Supplementary note: residue replacements in a nanobody modelled against a Methylobacterium acyl carrier protein

The target is an acyl carrier protein from Methylobacterium, possibly one domain of a longer chain. Proteins of this family carry growing acyl chains during fatty acid synthesis. The binder is a nanobody of 124 residues, and both chains are numbered sequentially from their first residue, so the nanobody numbers do not follow an antibody scheme. No laboratory measurement stands behind this note: the structures are computed, and each effect is called from how favorably a structure prediction model rates the interface.

Target sequence: MTPPTSTSSRSDRGAVEAAARATFARLVETWGRPDLENPGPEDDVYERLDSFAVVELLLETESEIERTVGRYVPLANESILDSTKSPLRRFQGWIDYVAETVEHG
Starting nanobody sequence: DVQLVESGGGLVHPGGSLRLSCAASGRTDSIIIMGWFRQAPGKDREFVAAIGWKSGSTYYADSVQGRFTISRDNDKNSVYLQMNSLKPEDTAVYYCAARARIPVGGKLRYSDYWGRGTQVTVSS

Folding the sequences together gives this model.
Amino acid sequence: MTPPTSTSSRSDRGAVEAAARATFARLVETWGRPDLENPGPEDDVYERLDSFAVVELLLETESEIERTVGRYVPLANESILDSTKSPLRRFQGWIDYVAETVEHG
Amino acid sequence: DVQLVESGGGLVHPGGSLRLSCAASGRTDSIIIMGWFRQAPGKDREFVAAIGWKSGSTYYADSVQGRFTISRDNDKNSVYLQMNSLKPEDTAVYYCAARARIPVGGKLRYSDYWGRGTQVTVSS
Repeated sequence: MTPPTSTSSRSDRGAVEAAARATFARLVETWGRPDLENPGPEDDVYERLDSFAVVELLLETESEIERTVGRYVPLANESILDSTKSPLRRFQGWIDYVAETVEHG
Repeated sequence: DVQLVESGGGLVHPGGSLRLSCAASGRTDSIIIMGWFRQAPGKDREFVAAIGWKSGSTYYADSVQGRFTISRDNDKNSVYLQMNSLKPEDTAVYYCAARARIPVGGKLRYSDYWGRGTQVTVSS
């Protein structure tokens, strides 16, 4: 199945981005971190989370994405926990990373 | 509450191996993540490895990828860290950690639990 994948990918991309944003918002509330509410697209989220919280974000996002797209897509990547290369260095970078990973996975 | 007890630390030569264990007890059904952190003298505590309690998904710091393996034993409520090809840079106190999701006041809240740590020394 190839042709509708790009159309499905565009439809899925919006849903995936929404799922990633909703997951982050829910975690911010659960963490009790109102300072992380409504992050701007250039905000450095990696700097403001400990590594255990980053892993939690990965796990919760994977779970929500699976529910959203009906298949498991691993988000783990050696760069995620790298202090200089992490897509979490920009909040929009994280959203883009998730959407692109699902699109190509 | 969740209680965490580490074991398996010790002194090894470079290139050697150690296996750390962490037994969890108490409200283990509320755990969502378990993992290992380490702290060398004069340095900040750093993440080593984690495993999702339900999914079994594993995550590693770059510095240990390919050398360390985290695993769990559901029957024993335990996680393990197999440490191979040890280097002097791996010398640290290793802490078992867990994050649990506990309802408080009608909202889910996260609580972190830490063991007391076990010393790993890699030296000639």

In the starting model, the nanobody sits on a helical surface of the target that is greasy in the middle and acidic around it. From CDR1, binder Ile33 packs against target Phe52, Val55, Glu56 and Leu59, while Ile32 rests on Glu56. Framework residues Phe37 and Phe47 add aromatic bulk near target Phe52 and Val55. From CDR2, Ala50 lies on target Val55, Ser57 hydrogen-bonds to Tyr72, and Tyr59 covers Val55, Leu58, Leu59 and Ala76 while hydrogen-bonding to Glu62. CDR3 brings charge: binder Arg99 forms salt bridges with target Asp50 and Glu56 and packs on Phe52, and Arg101 pairs with Glu60. Tyr110 packs on target Thr30, Trp31 and Glu56 and hydrogen-bonds to Glu56. Two binder acids sit less comfortably, Asp62 near target Glu78 and Asp82, and Asp112 near target Asp50. This design is the first parent, the reference against which each variant is compared.

A50D places an acid in CDR2. What it does to predicted binding is weaken it, by a large margin, and the parent stays as it was. In the parent, the small methyl group of Ala50 rests on target Val55. With Asp50 the model finds no placement it can trust, so no new contacts can be read. A likely reason is that a charged side chain is poorly suited to a greasy neighbor.

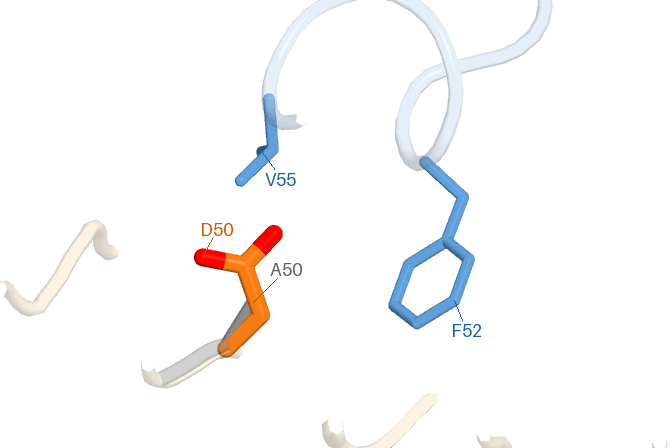
Close-up of A50D laid onto the earlier design's pose, with the old side chain in gray, the new one in orange and target residues Phe52 and Val55 in blue. Dashes in these pictures mark polar contacts in a single prediction; the text counts only contacts that most of the models share.

G35H replaces a CDR1 glycine with histidine. The change seems to hurt binding in the prediction, and the parent is kept. Gly35 makes only slight contact with target Phe52, and the histidine variant yields no dependable pose. Glycine has no side chain, so the added bulk of an imidazole ring may be what this close-set position cannot absorb.

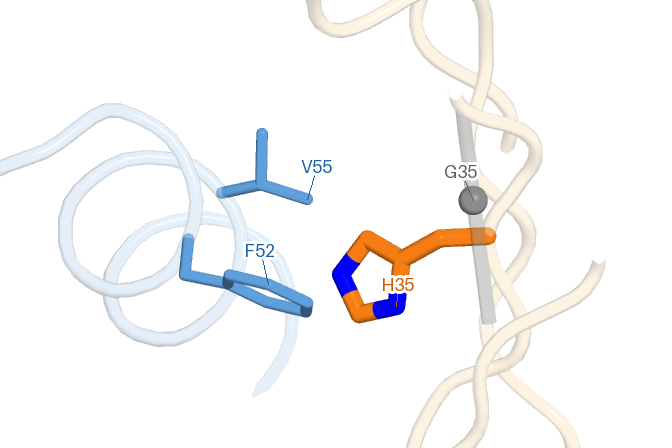
Close-up of G35H, with target residues Phe52 and Val55 drawn.

R99T shortens a CDR3 arginine to threonine. Taken alone, this variant may well bind the target far less tightly than the parent, according to the model, and it is not carried forward. Arg99 holds salt bridges to target Asp50 and Glu56 while also lying against Phe52. Threonine is uncharged and cannot form those salt bridges, which probably accounts for the loss; the variant's own interface is too uncertain to describe.

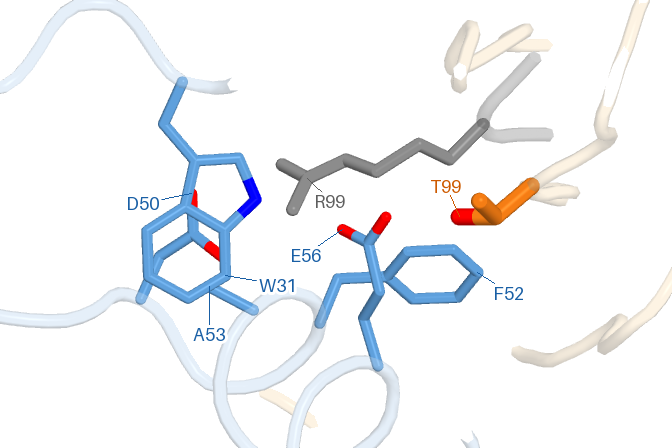
Close-up of R99T, with target residues Trp31, Asp50, Phe52, Ala53 and Glu56 drawn.

Y110W exchanges one CDR3 aromatic for another. When introduced into this binder, it is predicted to impair binding to the target, and Tyr110 is retained in the parent. That tyrosine packs on target Thr30, Trp31 and Glu56 and hydrogen-bonds to Glu56. Tryptophan keeps the aromatic character but is larger and lacks the hydroxyl group, and either difference could matter. The model gives no reliable arrangement for Trp110.

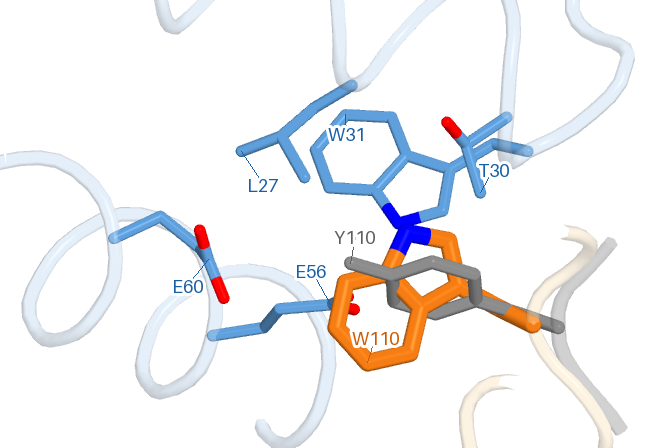
Close-up of Y110W laid onto the earlier design's pose, with target residues Leu27, Thr30, Trp31, Glu56 and Glu60 drawn.

S57Y enlarges a small polar residue in CDR2. For this variant, binding to the target probably deteriorates, as modelled, and the parent is unchanged. Ser57 hydrogen-bonds to target Tyr72. Tyrosine also carries a hydroxyl group, so its much greater size is the likelier problem, although the uncertain pose leaves this unconfirmed.

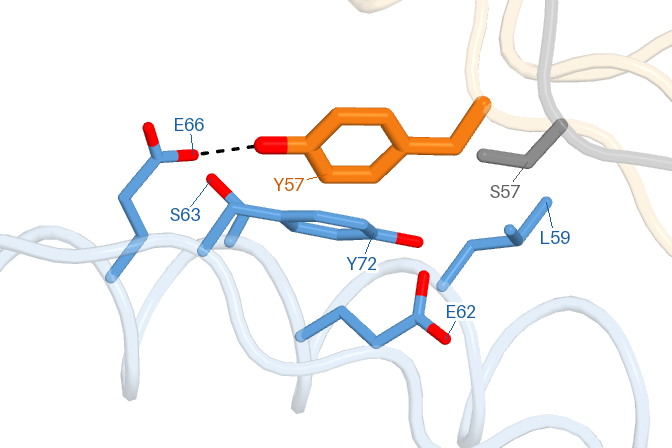
Close-up of S57Y, with target residues Leu59, Glu62, Ser63, Glu66 and Tyr72 drawn.

R99Y returns to the CDR3 arginine, this time with a large aromatic. What it does to predicted binding is weaken it severely, and Arg99 stays. Tyrosine could in principle pack near target Phe52, but it has no positive charge to offer Asp50 and Glu56. As with threonine, the partnership with the two acids appears to be what is missed, and the interface is no longer modelled with confidence.

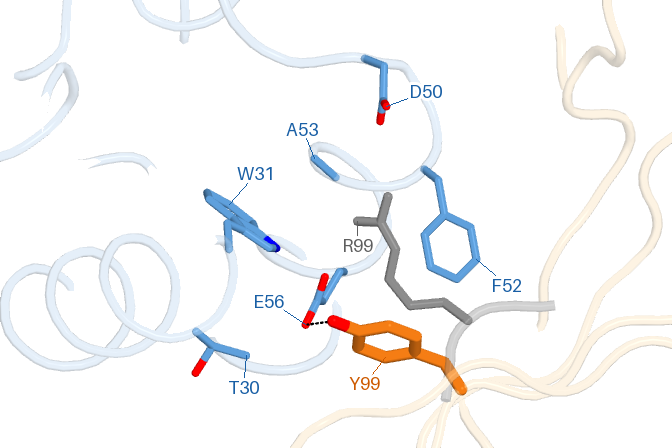
Close-up of R99Y, with target residues Thr30, Trp31, Asp50, Phe52, Ala53 and Glu56 drawn.

Y59H trims a CDR2 tyrosine to histidine. The replacement seems to hurt predicted binding, and the parent keeps Tyr59. In the parent this residue spreads over target Val55, Leu58, Leu59 and Ala76 and hydrogen-bonds to Glu62. Histidine is smaller and more polar, so it probably covers the greasy patch less well. Its actual contacts cannot be read from so unsure a model.

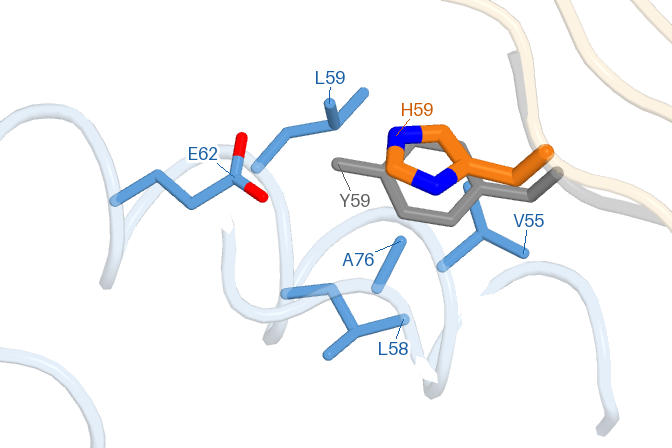
Close-up of Y59H, with target residues Val55, Leu58, Leu59, Glu62 and Ala76 drawn.

R99L puts a greasy side chain in place of the same CDR3 arginine. Taken alone, the variant may well bind the target much less tightly than the parent, in the model's estimate, and is set aside. Leucine might suit target Phe52, yet it leaves Asp50 and Glu56 without their charged partner. The model offers no firm pose to show what replaces those contacts.

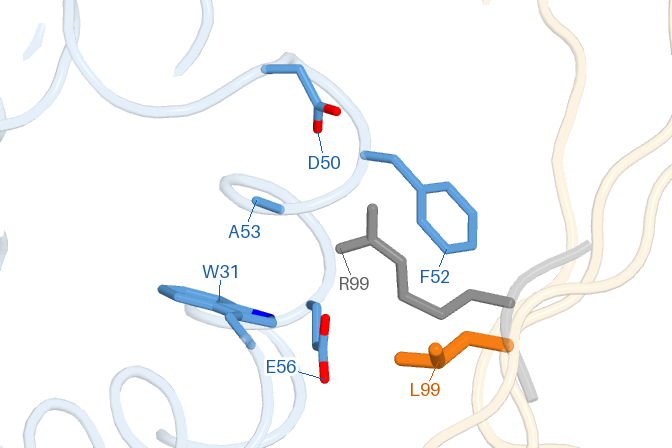
Close-up of R99L, with target residues Trp31, Asp50, Phe52, Ala53 and Glu56 drawn.

R99I tests a branched greasy side chain at that position. When introduced into this binder, it is predicted to impair binding to the target heavily, and the parent still carries Arg99. The inference is the same: isoleucine cannot replace the salt bridges to target Asp50 and Glu56. Here too the predicted placement is untrustworthy.

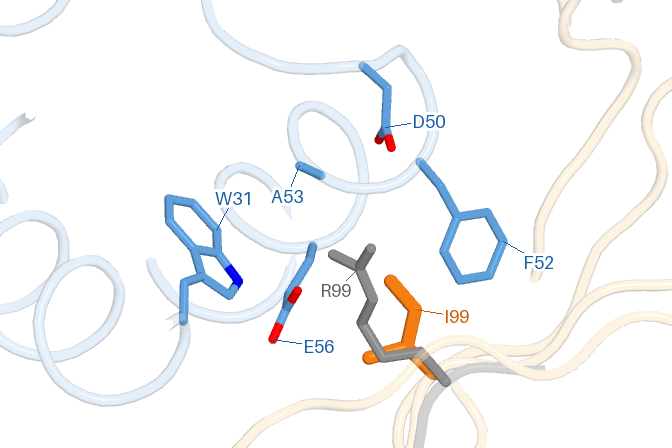
Close-up of R99I, with target residues Trp31, Asp50, Phe52, Ala53 and Glu56 drawn.

S55N lengthens a polar CDR2 side chain. For this variant, predicted binding to the target probably improves, and Asn55 is carried into the new parent. Ser55 touches target Leu59 lightly; Asn55 touches both Leu59 and Glu62, still lightly, while binder Tyr59 gives up its packing on Leu59. The longer polar side chain may suit the edge of the patch near Glu62, but such small contact changes do not fully explain the gain.

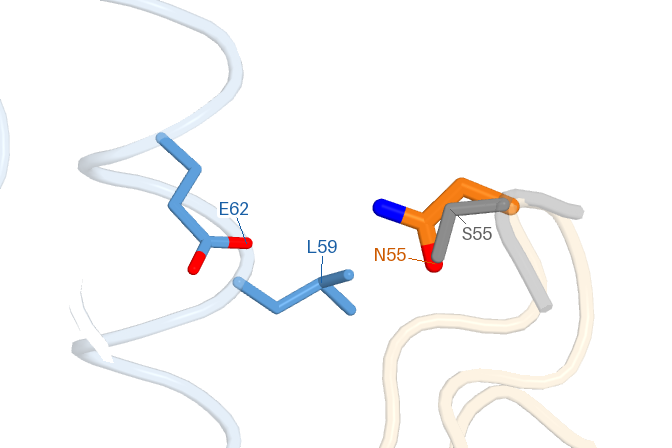
Close-up of S55N, with target residues Leu59 and Glu62 drawn.

D29S removes a negative charge from CDR1. What it does to predicted binding is leave it about as it is, and the parent, with Asp29 and Asn55, stands. Neither Asp29 nor Ser29 has a lasting contact with the target, which fits the flat result. Elsewhere, binder Tyr59 packs on target Leu59 and Arg101 on Thr30, without a clear predicted benefit.

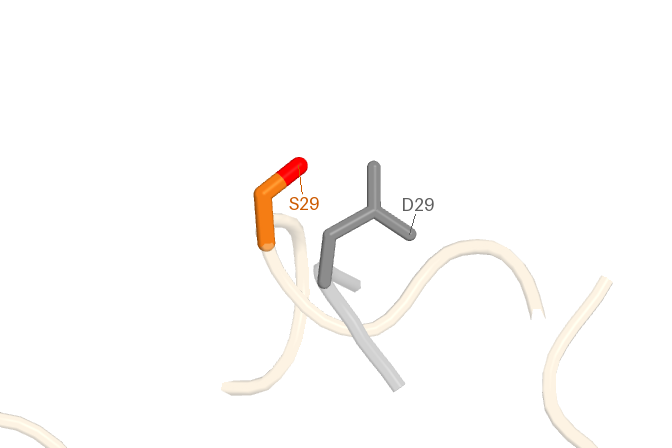
Close-up of D29S, with no target residue near enough to be drawn.

S111K adds a positive charge in CDR3. The replacement seems to help binding, as predicted, and Lys111 joins Asn55 in the parent. Neither serine nor lysine makes a steady contact here, though binder Tyr59 regains its packing on target Leu59. The contacts do not settle the cause; the target is acidic overall, so a general attraction to the added charge is one possibility.

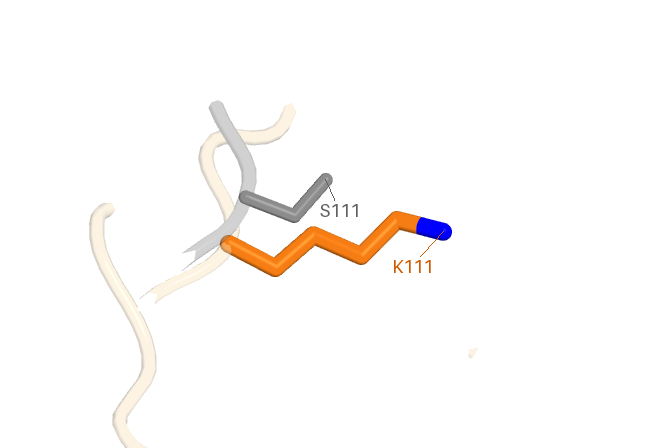
Close-up of S111K, with no target residue near enough to be drawn.

L108E replaces a greasy CDR3 residue with an acid. Taken alone, the variant may well bind the target about as tightly as the parent, by the same prediction, and Leu108 remains. Both side chains only graze target Thr30. With so little contact before or after, there is probably not much to win or lose.

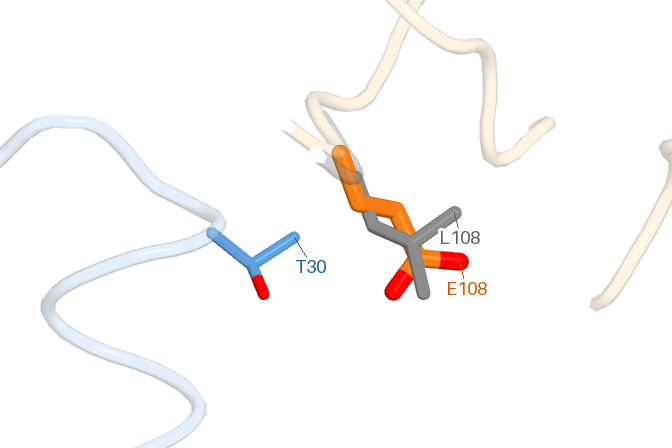
Close-up of L108E, with target residue Thr30 drawn.

P103R swaps a CDR3 proline for arginine. When introduced into this binder, it is predicted to improve binding to the target, and the parent now holds Asn55, Lys111 and Arg103. No steady target contact is seen for either Pro103 or Arg103, so the contacts leave the gain unexplained. Attraction between the new positive charge and the acidic target is again a possible, unproven reason.

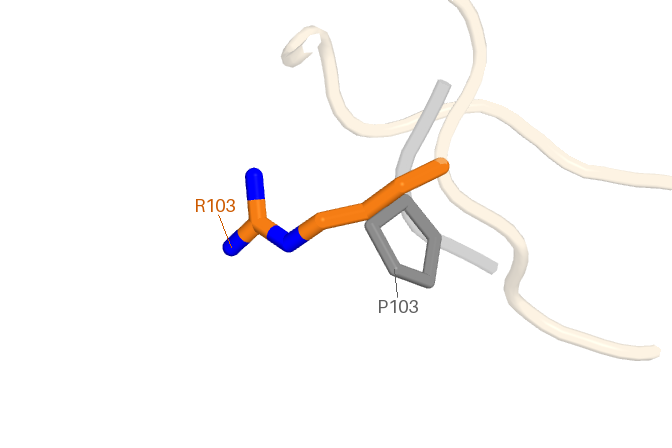
Close-up of P103R, with no target residue near enough to be drawn.

G35P revisits the CDR1 glycine, now with proline. For this variant, predicted binding to the target probably deteriorates, and by a wide margin, so Gly35 stays. The glycine only brushes target Phe52, so lost contact is an unlikely explanation. Proline is bulkier and more rigid, which may disturb the loop, but the model gives no settled pose to examine.

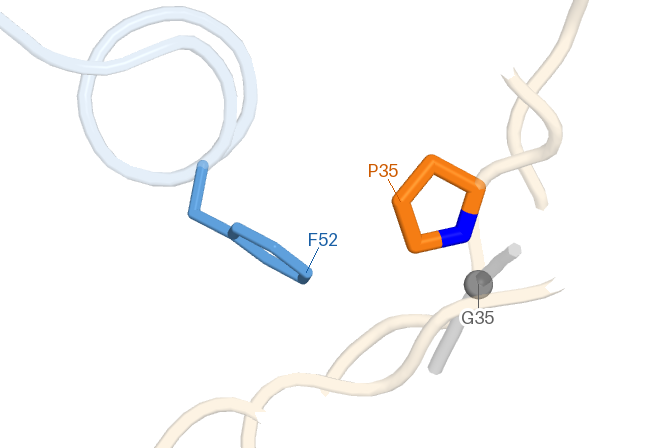
Close-up of G35P, with target residue Phe52 drawn.

I33F widens a greasy CDR1 side chain into an aromatic one. What it does to predicted binding is weaken it greatly, and the parent keeps Ile33. Phe33 still packs on target Phe52, Val55, Glu56 and Leu59, just as Ile33 does. Around it, however, binder Ile32 leaves Glu56, Phe37 leaves Ser51, and Tyr59 loses its hydrogen bond to Glu62, while Asn55 gains one to that same acid. The larger ring may be crowding its neighbors.

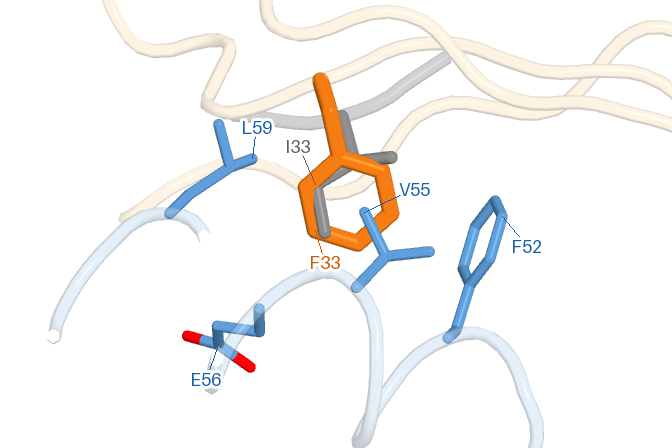
Close-up of I33F, with target residues Phe52, Val55, Glu56 and Leu59 drawn.

The best design overall is therefore the starting nanobody with S55N + S111K + P103R, and it is predicted to bind far better than the start.

Final nanobody sequence: DVQLVESGGGLVHPGGSLRLSCAASGRTDSIIIMGWFRQAPGKDREFVAAIGWKNGSTYYADSVQGRFTISRDNDKNSVYLQMNSLKPEDTAVYYCAARARIRVGGKLRYKDYWGRGTQVTVSS

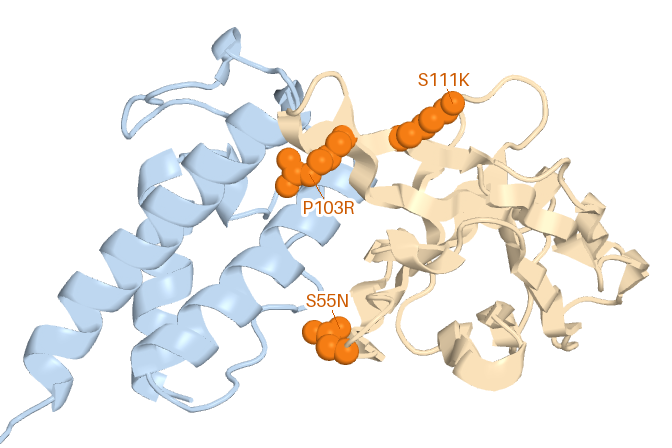
The whole final complex, with the target in pale blue, the binder in pale orange and the side chains that differ from the start shown as orange spheres.

In the final model, which is a confident one, the central contacts persist. Binder Arg101 now pairs with both target Glu56 and Glu60, and the Arg109 side chain hydrogen-bonds to the backbone of Glu29. Tyr110 keeps its packing on Trp31 but no longer its hydrogen bond to Glu56. These shifts cannot be assigned to any one replacement.

Taken together, the predictions favor a binder that matches a greasy helical patch ringed by acids. The firmest lesson is at position 99, where arginine facing target Asp50 and Glu56 outranks threonine, tyrosine, leucine and isoleucine alike; neither size nor greasiness makes up for the missing charge. Over target Phe52, Val55 and Leu59, the predictions favor isoleucine at 33 rather than a larger aromatic, and a small uncharged residue at 50 rather than an acid. Position 35 is best left as glycine, since both histidine and proline fare worse. Tyrosine is preferred at 59 and 110, and a small serine at 57, each on the evidence of a single alternative. Asparagine at 55 is favored over serine. Added positive charge at 103 and 111 also appears useful against this acidic target, but without direct contacts the reason remains open, and the flat results for D29S and L108E warn that charge changes do not count equally everywhere.